Reading a binder for alanine racemase, one mutation at a time

Target, alanine racemase from Veillonellaceae (the sequence may be a single domain of it): MKTATVPIGYADGWHRSLTNKGVVLINGKRCPIVGRICMDQFMVACDDEVRPGDEVVLMGKQGEEEITVDEVSAAAETIPHEIMCDLKRIPRVFVEK
Starting binder, an 81-residue minibinder and the first parent sequence: MSVYLLPEGYRAIAFVEEINGYVLLLAEITAPDEDGTVIASVDREYPPEEVKTEEDLERVVEEFREAVREAVEAVLEALAQ

In silico complex, binder last:
């Protein structure tokens, strides 16, 4: 098993409750979150084909796979509205300050 | 929402949002400095009359993702030197 470090964490609005529960998409494949979602990073289990520059989809489509807001909110044990509000924080950090 | 894997503390974040039929697409690549300097960005906005079908949405999203990939590759090339 190989892991990839995704450089986003709960300081960016990615829910800490997704620890060991959430998934992401890389190269059209579902990659489970492993370990804790940290302040600025988290890890996923992946294959040996993952390279710098690859897209990691946290929510949305990649190839034939899709991660919906409903799936993310269910894994985080919250409502979809909270997930969407938390994710908007990244643009607001750059715009509102 | 997507994050691109970049070395050396660089970070690329891209998102697609739909508000009142408008499709908003934004990506920013930031440096690992104290201020989080934006070194590249891709920014697109489409009114509802330009994105009417699911095929329209898929097309504009894919064009956006291609533009972001090019920006990410440019950063990777710069870091490799």
């Amino acid at each position: 098993m190989k892991t990839a470090t995704v450089p986003i964490g709960y300081a960016d609005g990615w829910h800490r409750s997704l620890t060991n529960k959430g998934v992401v998409l890389i190269n059209g494949k579902r990659c489970p979150i492993v370990g804790r979602i940290c302040m600025d990073q988290f890890m996923v289990a992946c294959d040996d084909e993952v390279r710098p520059g690859d897209e990691v989809v946290l929510m949305g489509k990649q190839g034939e796979e899709e991660i919906t807001v409903d799936e993310v909110s269910a894994a985080a044990e919250t409502i979809p509205h909270e997930i969407m509000c938390d994710l908007k924080r990244i643009p607001r950090v750059f715009v509102e300050k | 929402m997507s994050v691109y894997l970049l070395p050396e503390g660089y970070r690329a974040i891209a998102f697609v949002e739909e508000i009142n039929g408008y499709v908003l697409l934004l990506a920013e690549i930031t440096a690992p400095d104290e201020d989080g300097t934006v070194i590249a960005s891709v920014d697109r906005e489409y009114p509802p009359e330009e994105v009417k079908t699911e095929e329209d949405l898929e097309r504009v999203v894919e064009e956006f993702r291609e533009a972001v990939r090019e920006a990410v590759e440019a950063v990777l090339e710069a870091l490799a030197q």

The structures and the binding outcomes below are all computational estimates from modelled interfaces; nothing here has been measured in a laboratory.

Problem: Tyr4 lies on the binder's first strand. The first candidate carries the mutation Y4N, trading a large aromatic side chain for a small polar one. What does this do to predicted binding?

Solution: Y4N is predicted to be strongly deleterious, so the parent sequence is kept. In the parent, Tyr4 packs against the target's Glu55. With Asn4 the model finds no reliable placement for the binder, so no new contacts can be read. A likely reason is that asparagine is too small to replace the surface the aromatic ring offered.

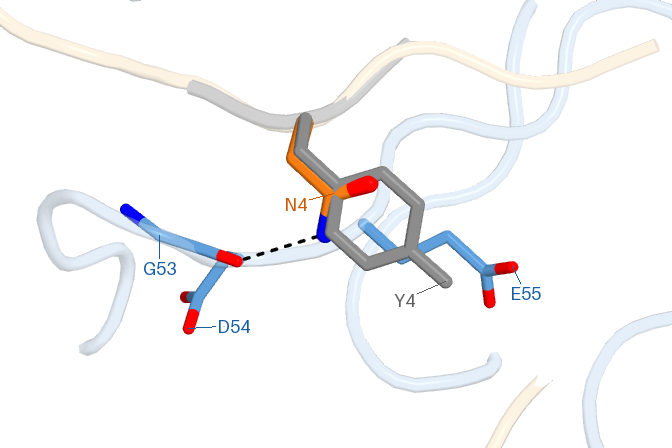
Close-up of Y4N, with the old side chain in gray, the new one in orange and the target's Gly53, Asp54 and Glu55 in blue. The close-ups each come from a single predicted structure, whose polar contacts are dashed; only those that persist from model to model count as bonds in the text.

Problem: Ser41 sits on the binder's fourth strand. The mutation S41T adds one methyl group and keeps the hydroxyl. Does predicted binding respond?

Solution: S41T is predicted to be neutral, and the parent sequence stays as it was. Neither Ser41 nor Thr41 holds a steady contact with the target. The simplest inference is that so small a change, away from direct contact, has little to act on.

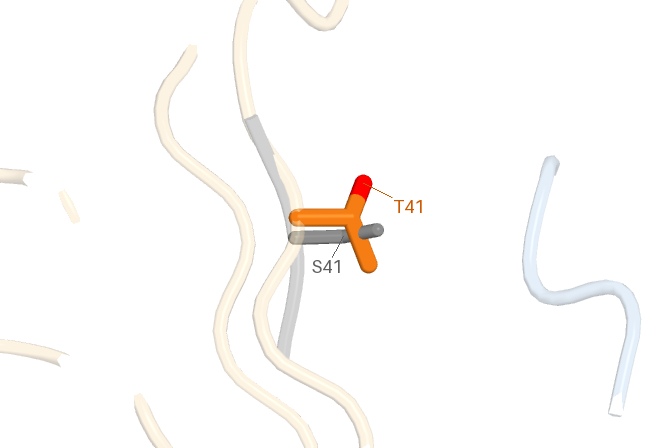
Close-up of S41T, where no target residue is close enough to be drawn.

Problem: Leu5 is next to Tyr4 on the first strand. The mutation L5E replaces a hydrophobic side chain with a negatively charged one. How does the candidate fare?

Solution: L5E is computed to be highly unfavorable, and the parent sequence is retained. Leu5 packs on the target's Val56, while its backbone hydrogen-bonds with the backbone of target residues Gly53 and Asp54. The Glu5 version has no dependable modelled pose. Placing a charge where leucine met a hydrophobic valine probably costs too much.

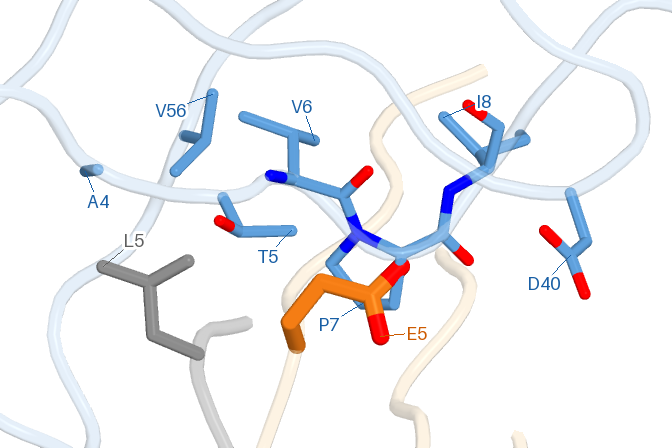
Close-up of L5E, the variant laid onto the earlier design's pose, with the target's Ala4, Thr5, Val6, Pro7, Ile8, Asp40 and Val56.

Problem: The next candidate combines L5E with E17R, which reverses the charge at a position on the binder's second strand. What is the outcome of the pair?

Solution: Predicted binding is much weaker, and the pair is not carried forward. In the parent, Leu5 makes the Val56 and backbone contacts already described, whereas Glu17 only grazes the target's Lys88. The model gives no trustworthy pose for either new residue. L5E alone was already strongly harmful in prediction, so it may account for the result; the effect of E17R cannot be separated.

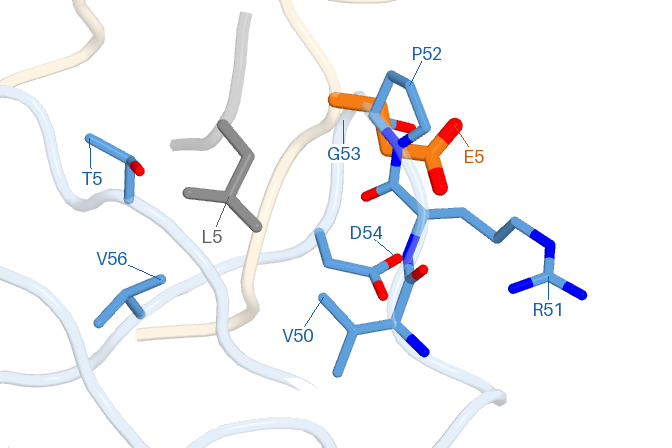
Close-up of L5E from the L5E and E17R candidate, laid onto the earlier design's pose, with the target's Thr5, Val50, Arg51, Pro52, Gly53, Asp54 and Val56.

Problem: Glu28 is on the binder's third strand. The mutation E28T removes its negative charge and leaves a smaller side chain. Is that a gain or a loss?

Solution: E28T is predicted to be beneficial and becomes part of the new parent sequence. Glu28 packed on the target's Phe94; Thr28 packs on the target's Val93 instead. Elsewhere, binder Arg11 now also packs on Ile8, Glu17 forms a salt bridge with Arg92, and Leu26 packs on Arg92. One plausible reason is that an uncharged side chain suits this hydrophobic stretch better than a carboxylate.

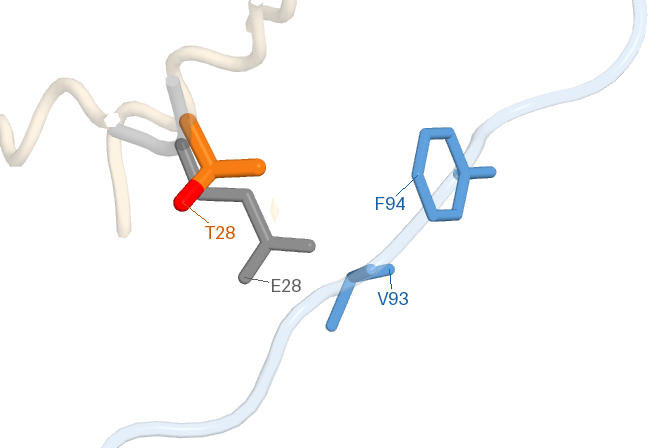
Close-up of E28T, with the target's Val93 and Phe94.

Problem: In this new parent, the first strand's Tyr4 is changed by Y4N. What happens in the altered background?

Solution: Predicted binding is weaker, so Tyr4 stays. Here Tyr4 both packs on and hydrogen-bonds to the target's Glu55. Asn4 packs on Asp54 and Glu55, and its side chain hydrogen-bonds to the backbone of Gly53. Binder residues Thr28 and Val38 also lose their packing on Val93. Asparagine can find polar partners, but presumably cannot make up for the lost aromatic bulk.

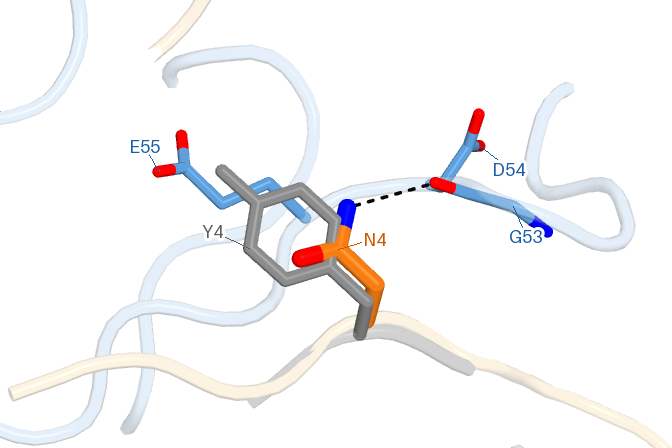
Close-up of Y4N in the parent carrying Thr28, with the target's Gly53, Asp54 and Glu55.

Problem: Two mutations arrive together: R11A on the second strand and L76E on the binder's first helix. How is the pair computed to behave?

Solution: The pair is predicted to be severely harmful and is dropped. Arg11 forms a salt bridge with the target's Asp12, hydrogen-bonds to the backbone of Pro7, and packs on Pro7 and Ile8. Leu76 packs on the target's Pro52. The model offers no reliable pose for the variant. Alanine cannot supply arginine's charge, which may contribute, but the shares of the two mutations are unknown.

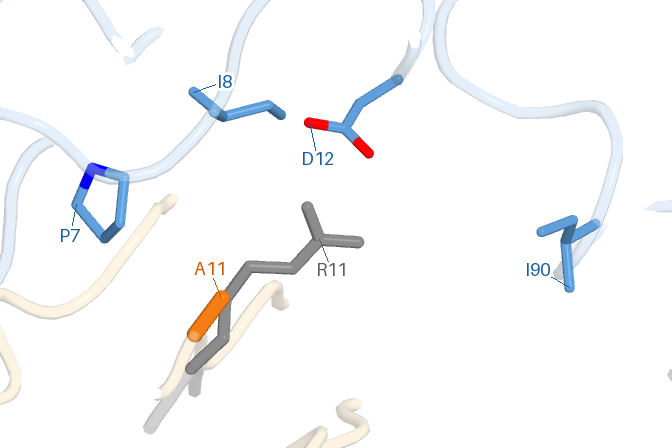
Close-up of R11A, with the target's Pro7, Ile8, Asp12 and Ile90.

Problem: The same two positions now receive R11I and L76Y, so both new side chains are sizeable and uncharged. Does this combination fare differently?

Solution: No; predicted binding is again far weaker, and the parent sequence is unchanged. The contacts at stake are the same: Arg11 with Asp12, Pro7 and Ile8, and Leu76 with Pro52. Once more there is no settled pose to read. Isoleucine brings bulk but no positive charge, which fits the idea that Arg11's charge matters, though L76Y could also be responsible.

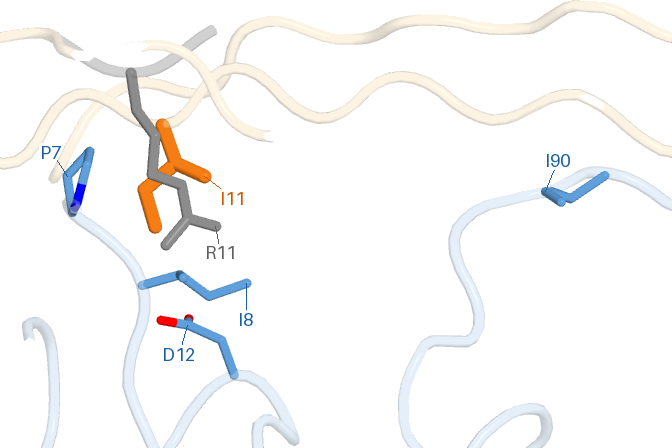
Close-up of R11I, with the target's Pro7, Ile8, Asp12 and Ile90.

Problem: The next candidate joins S2R, on the first strand, with T53S, in a loop of the binder. What does the pair do?

Solution: The pair is computed to be favorable, and both mutations enter the parent sequence. Ser2 hydrogen-bonded to the target's Glu55 and packed on Glu55 and Val57. Arg2 keeps that packing, forms a salt bridge with Glu55 and hydrogen-bonds to the backbone of Lys61. Position 53 has no steady target contact before or after. Met1 gains packing on Ile8, while Thr28 loses Val93. Arginine's positive charge beside Glu55 is a likely contributor, but the pair alone does not prove it.

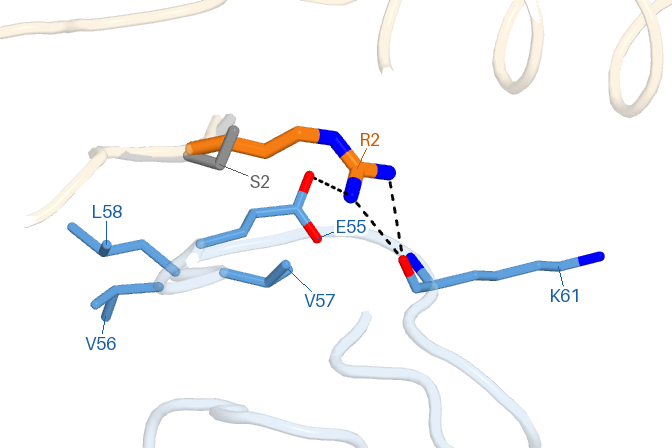
Close-up of S2R, with the target's Glu55, Val56, Val57, Leu58 and Lys61.

Problem: On the second strand, I13P and F15I are introduced together. How does this candidate compare with its parent?

Solution: It is predicted to be strongly deleterious, and neither mutation is kept. Ile13 packs on the target's Ile8, and Phe15 packs on Ile90 and Arg92. The variant has no confidently modelled position. Proline often disrupts strands, so I13P is a reasonable suspect, but F15I also removes an aromatic ring and the two effects are not separated.

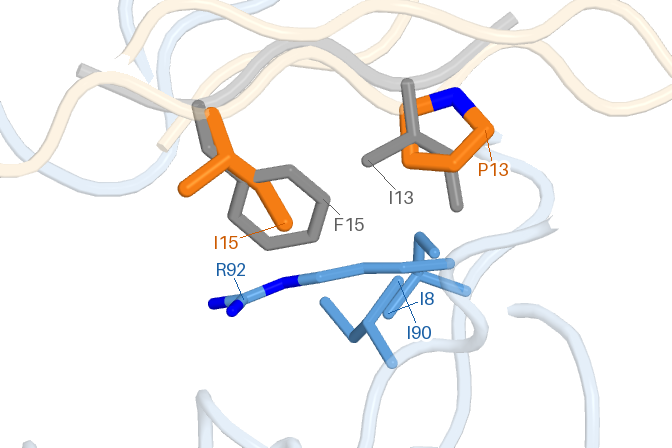
Close-up of F15I and I13P, with the target's Ile8, Ile90 and Arg92.

Problem: Y4N is placed in the current parent, which now has Arg2 beside it on the first strand. What is the predicted effect?

Solution: The mutation is computed to be very unfavorable, and Tyr4 is retained. Tyr4 hydrogen-bonds to and packs on the target's Glu55, and the Asn4 version yields no pose that can be trusted. The inference from the earlier backgrounds still fits: asparagine is too small to stand in for tyrosine.

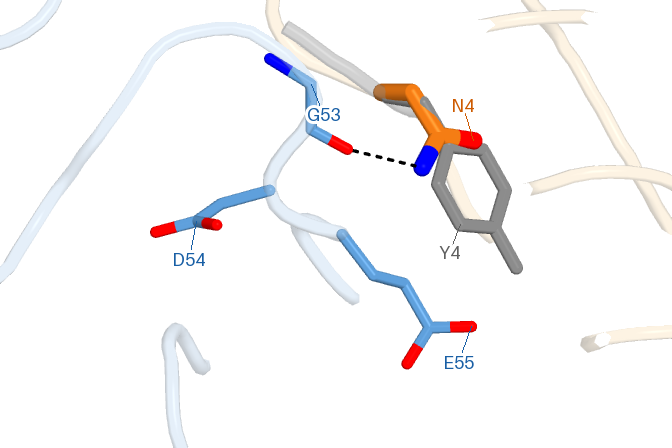
Close-up of Y4N in the parent carrying Arg2, with the target's Gly53, Asp54 and Glu55.

Problem: Arg69 is on the binder's first helix. The mutation R69L exchanges a positive charge for a hydrophobic side chain. Does it matter?

Solution: R69L is predicted to be harmful, so Arg69 stays. Arg69 has no steady target contact, and Leu69 only skims the target's Gly53. Nearby, binder Arg65 even gains packing on Glu55. These contacts do not explain the loss.

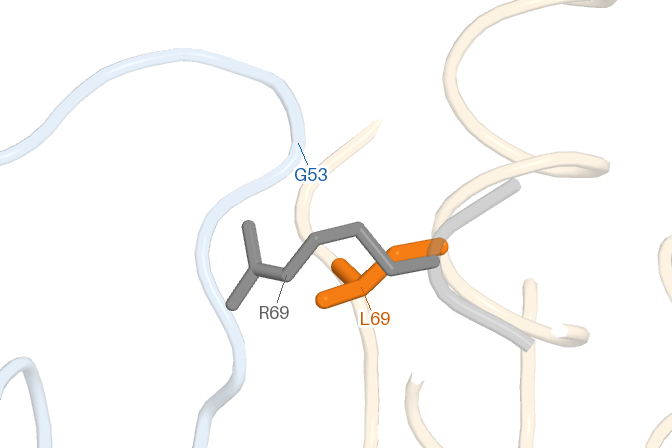
Close-up of R69L, with the target's Gly53.

Problem: Phe15, on the second strand, is changed by F15M, from an aromatic side chain to a flexible hydrophobic one. Is methionine an adequate substitute?

Solution: Predicted binding is weaker, and Phe15 is kept. Both side chains pack on the same target residues, Ile90 and Arg92, so the list of contacts does not account for the drop. Loss of the aromatic ring is a possible cause, no more than that.

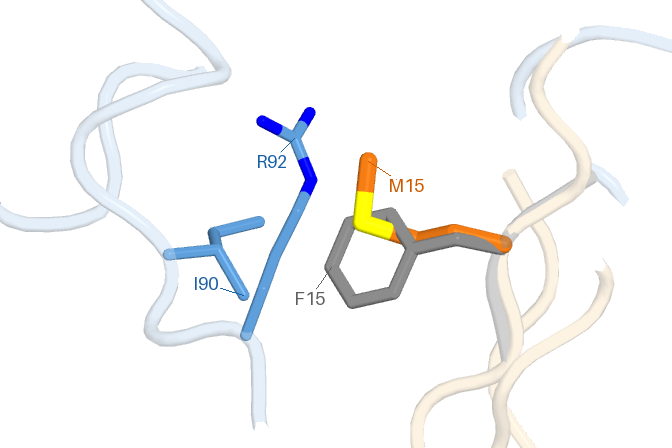
Close-up of F15M, with the target's Ile90 and Arg92.

Problem: Leu26 is on the third strand, near Thr28. The mutation L26T makes this side chain smaller and more polar. How does the candidate rank against its parent?

Solution: L26T is predicted to be helpful and joins the parent sequence. Leu26 packed on the target's Arg92 and Val93; Thr26 packs on Phe94. Binder Asp43 also gains packing on Phe94, while Val38 loses Val93 and Val72 loses Gly53. With contacts both gained and lost, the cause is uncertain; threonine's general liking for strands may help.

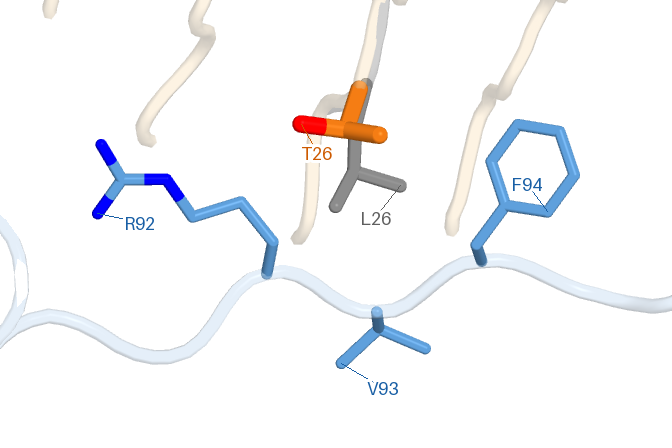
Close-up of L26T, with the target's Arg92, Val93 and Phe94.

Problem: The mutation R2S returns position 2, on the first strand, to serine while the rest of the parent stays in place. What does this reveal?

Solution: R2S is predicted to be deleterious, so Arg2 remains. Ser2 still packs on the target's Glu55 and Val57 and hydrogen-bonds to Glu55, but Arg2's salt bridge with Glu55 and its hydrogen bond to the backbone of Lys61 are gone. Val3 loses packing on Val6 and Leu58, though Val72 regains Gly53. This isolates position 2 and supports the inference that arginine's charge is useful there.

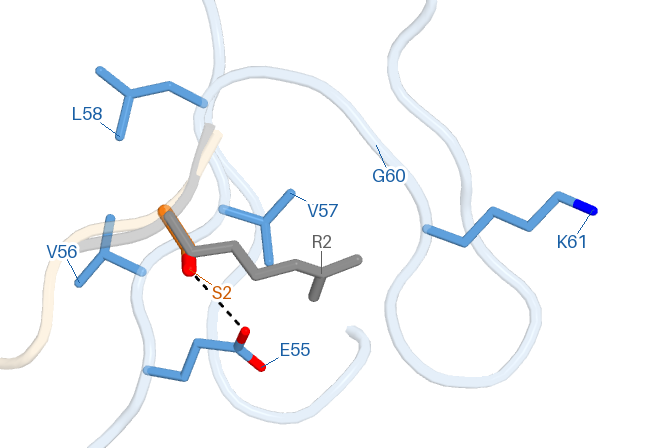
Close-up of R2S, with the target's Glu55, Val56, Val57, Leu58, Gly60 and Lys61.

Problem: Arg65 is on the first helix. The mutation R65Q keeps a polar side chain but removes the charge. Is polarity enough?

Solution: It appears not: R65Q is computed to be unfavorable, and the parent sequence stands. Arg65 forms a salt bridge with the target's Glu55, while Gln65 scarcely reaches that residue. The loss of charge pairing is the likely reason.

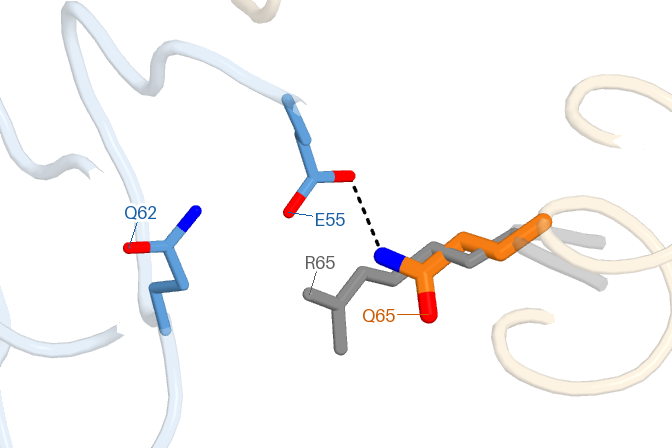
Close-up of R65Q, with the target's Glu55 and Gln62.

Problem: Position 4 on the first strand now receives Y4L, a hydrophobic side chain without a ring or hydroxyl. Can leucine take tyrosine's place?

Solution: Y4L is predicted to be strongly harmful, and Tyr4 is kept. Tyr4's packing on and hydrogen bond to the target's Glu55 have no readable replacement, since the model does not settle on a pose. Leucine cannot form that side-chain hydrogen bond, and like asparagine it lacks the aromatic ring.

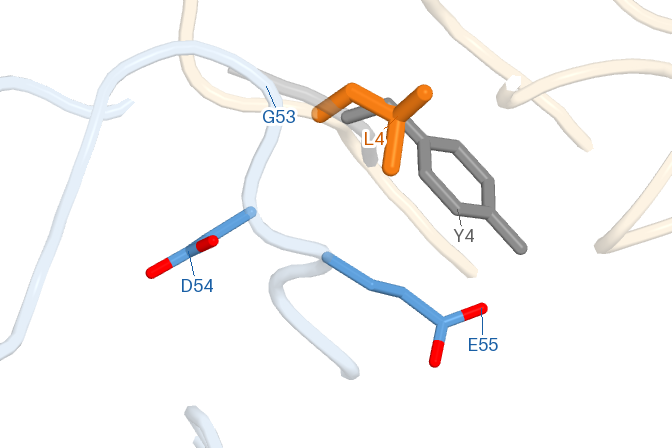
Close-up of Y4L, with the target's Gly53, Asp54 and Glu55.

Problem: L5I on the first strand is paired with R65S on the first helix. What is the combined effect?

Solution: Predicted binding is far weaker, and the pair is rejected. Ile5 preserves the backbone hydrogen bonds with the target's Gly53 and Asp54 and packs on Pro52 as well as Val56. Ser65, however, hardly meets Glu55, where Arg65 had a salt bridge. Losing that charge pair probably contributes, as R65Q suggests, but any cost of L5I is not isolated.

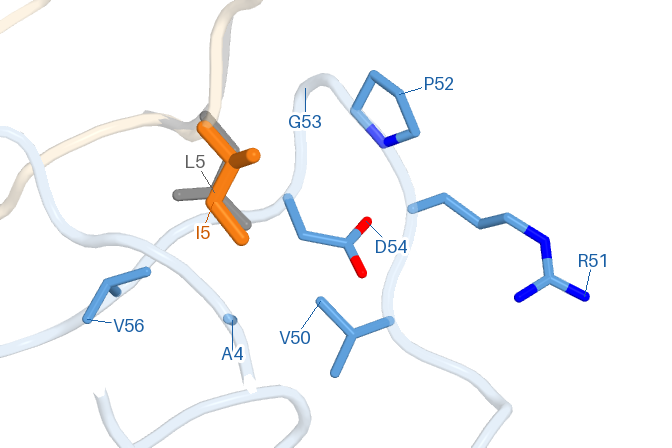
Close-up of L5I, with the target's Ala4, Val50, Arg51, Pro52, Gly53, Asp54 and Val56.

Problem: The mutation L5H puts a polar, aromatic side chain at position 5 of the first strand. Does the interface accommodate it?

Solution: L5H is predicted to be highly deleterious, and Leu5 stays. His5 packs on the target's Thr5 and Pro7 and hydrogen-bonds to the backbone of Thr5. It keeps the backbone pairing with Gly53 but loses that with Asp54, along with the packing on Val56. A polar ring is probably a poor replacement for leucine beside that valine.

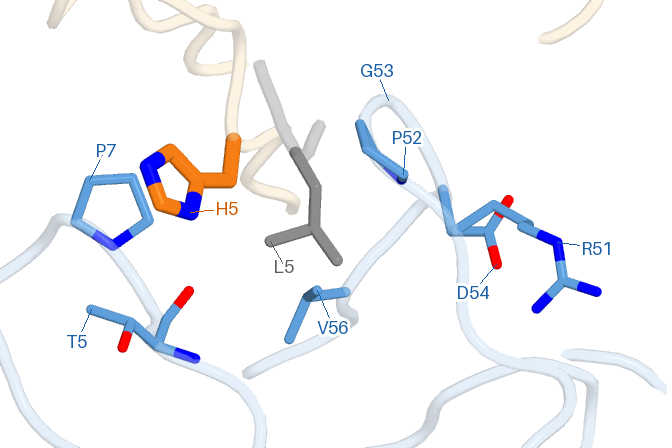
Close-up of L5H, with the target's Thr5, Pro7, Arg51, Pro52, Gly53, Asp54 and Val56.

The best design overall is the parent sequence that carries S2R, L26T, E28T and T53S. It is predicted to bind far better than the starting binder, and its modelled interface is confident.

Final binder: MRVYLLPEGYRAIAFVEEINGYVLLTATITAPDEDGTVIASVDREYPPEEVKSEEDLERVVEEFREAVREAVEAVLEALAQ

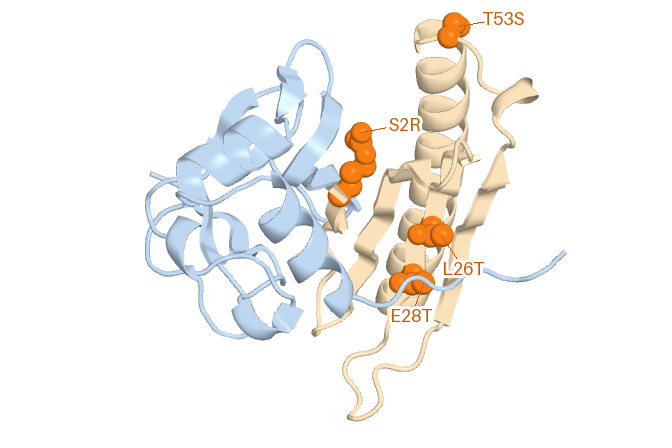
The whole final complex, with the target in pale blue, the binder in pale orange and the side chains that differ from the start as orange spheres.

What does this target want from a binder? The predictions favor a first strand that pairs with the target's edge from Gly53 to Met59. At position 4 they favor tyrosine, against Glu55; asparagine and leucine both fare worse. At position 5 they favor leucine, against Val56; glutamate and histidine are to be avoided, while isoleucine remains untested on its own. Positive charge suits the surroundings of Glu55: arginine is favored over serine at position 2 and over glutamine at position 65.

On the second strand, phenylalanine is preferred to methionine at position 15, near Ile90 and Arg92. Keeping Arg11 near Asp12, Leu76 near Pro52 and Ile13 near Ile8 is prudent, but those positions were changed only in combinations. On the third strand, facing Val93 and Phe94, threonine is favored at positions 26 and 28 over the original leucine and glutamate. Arg69 is also worth keeping, although its contacts do not show why. The part played by T53S remains unknown.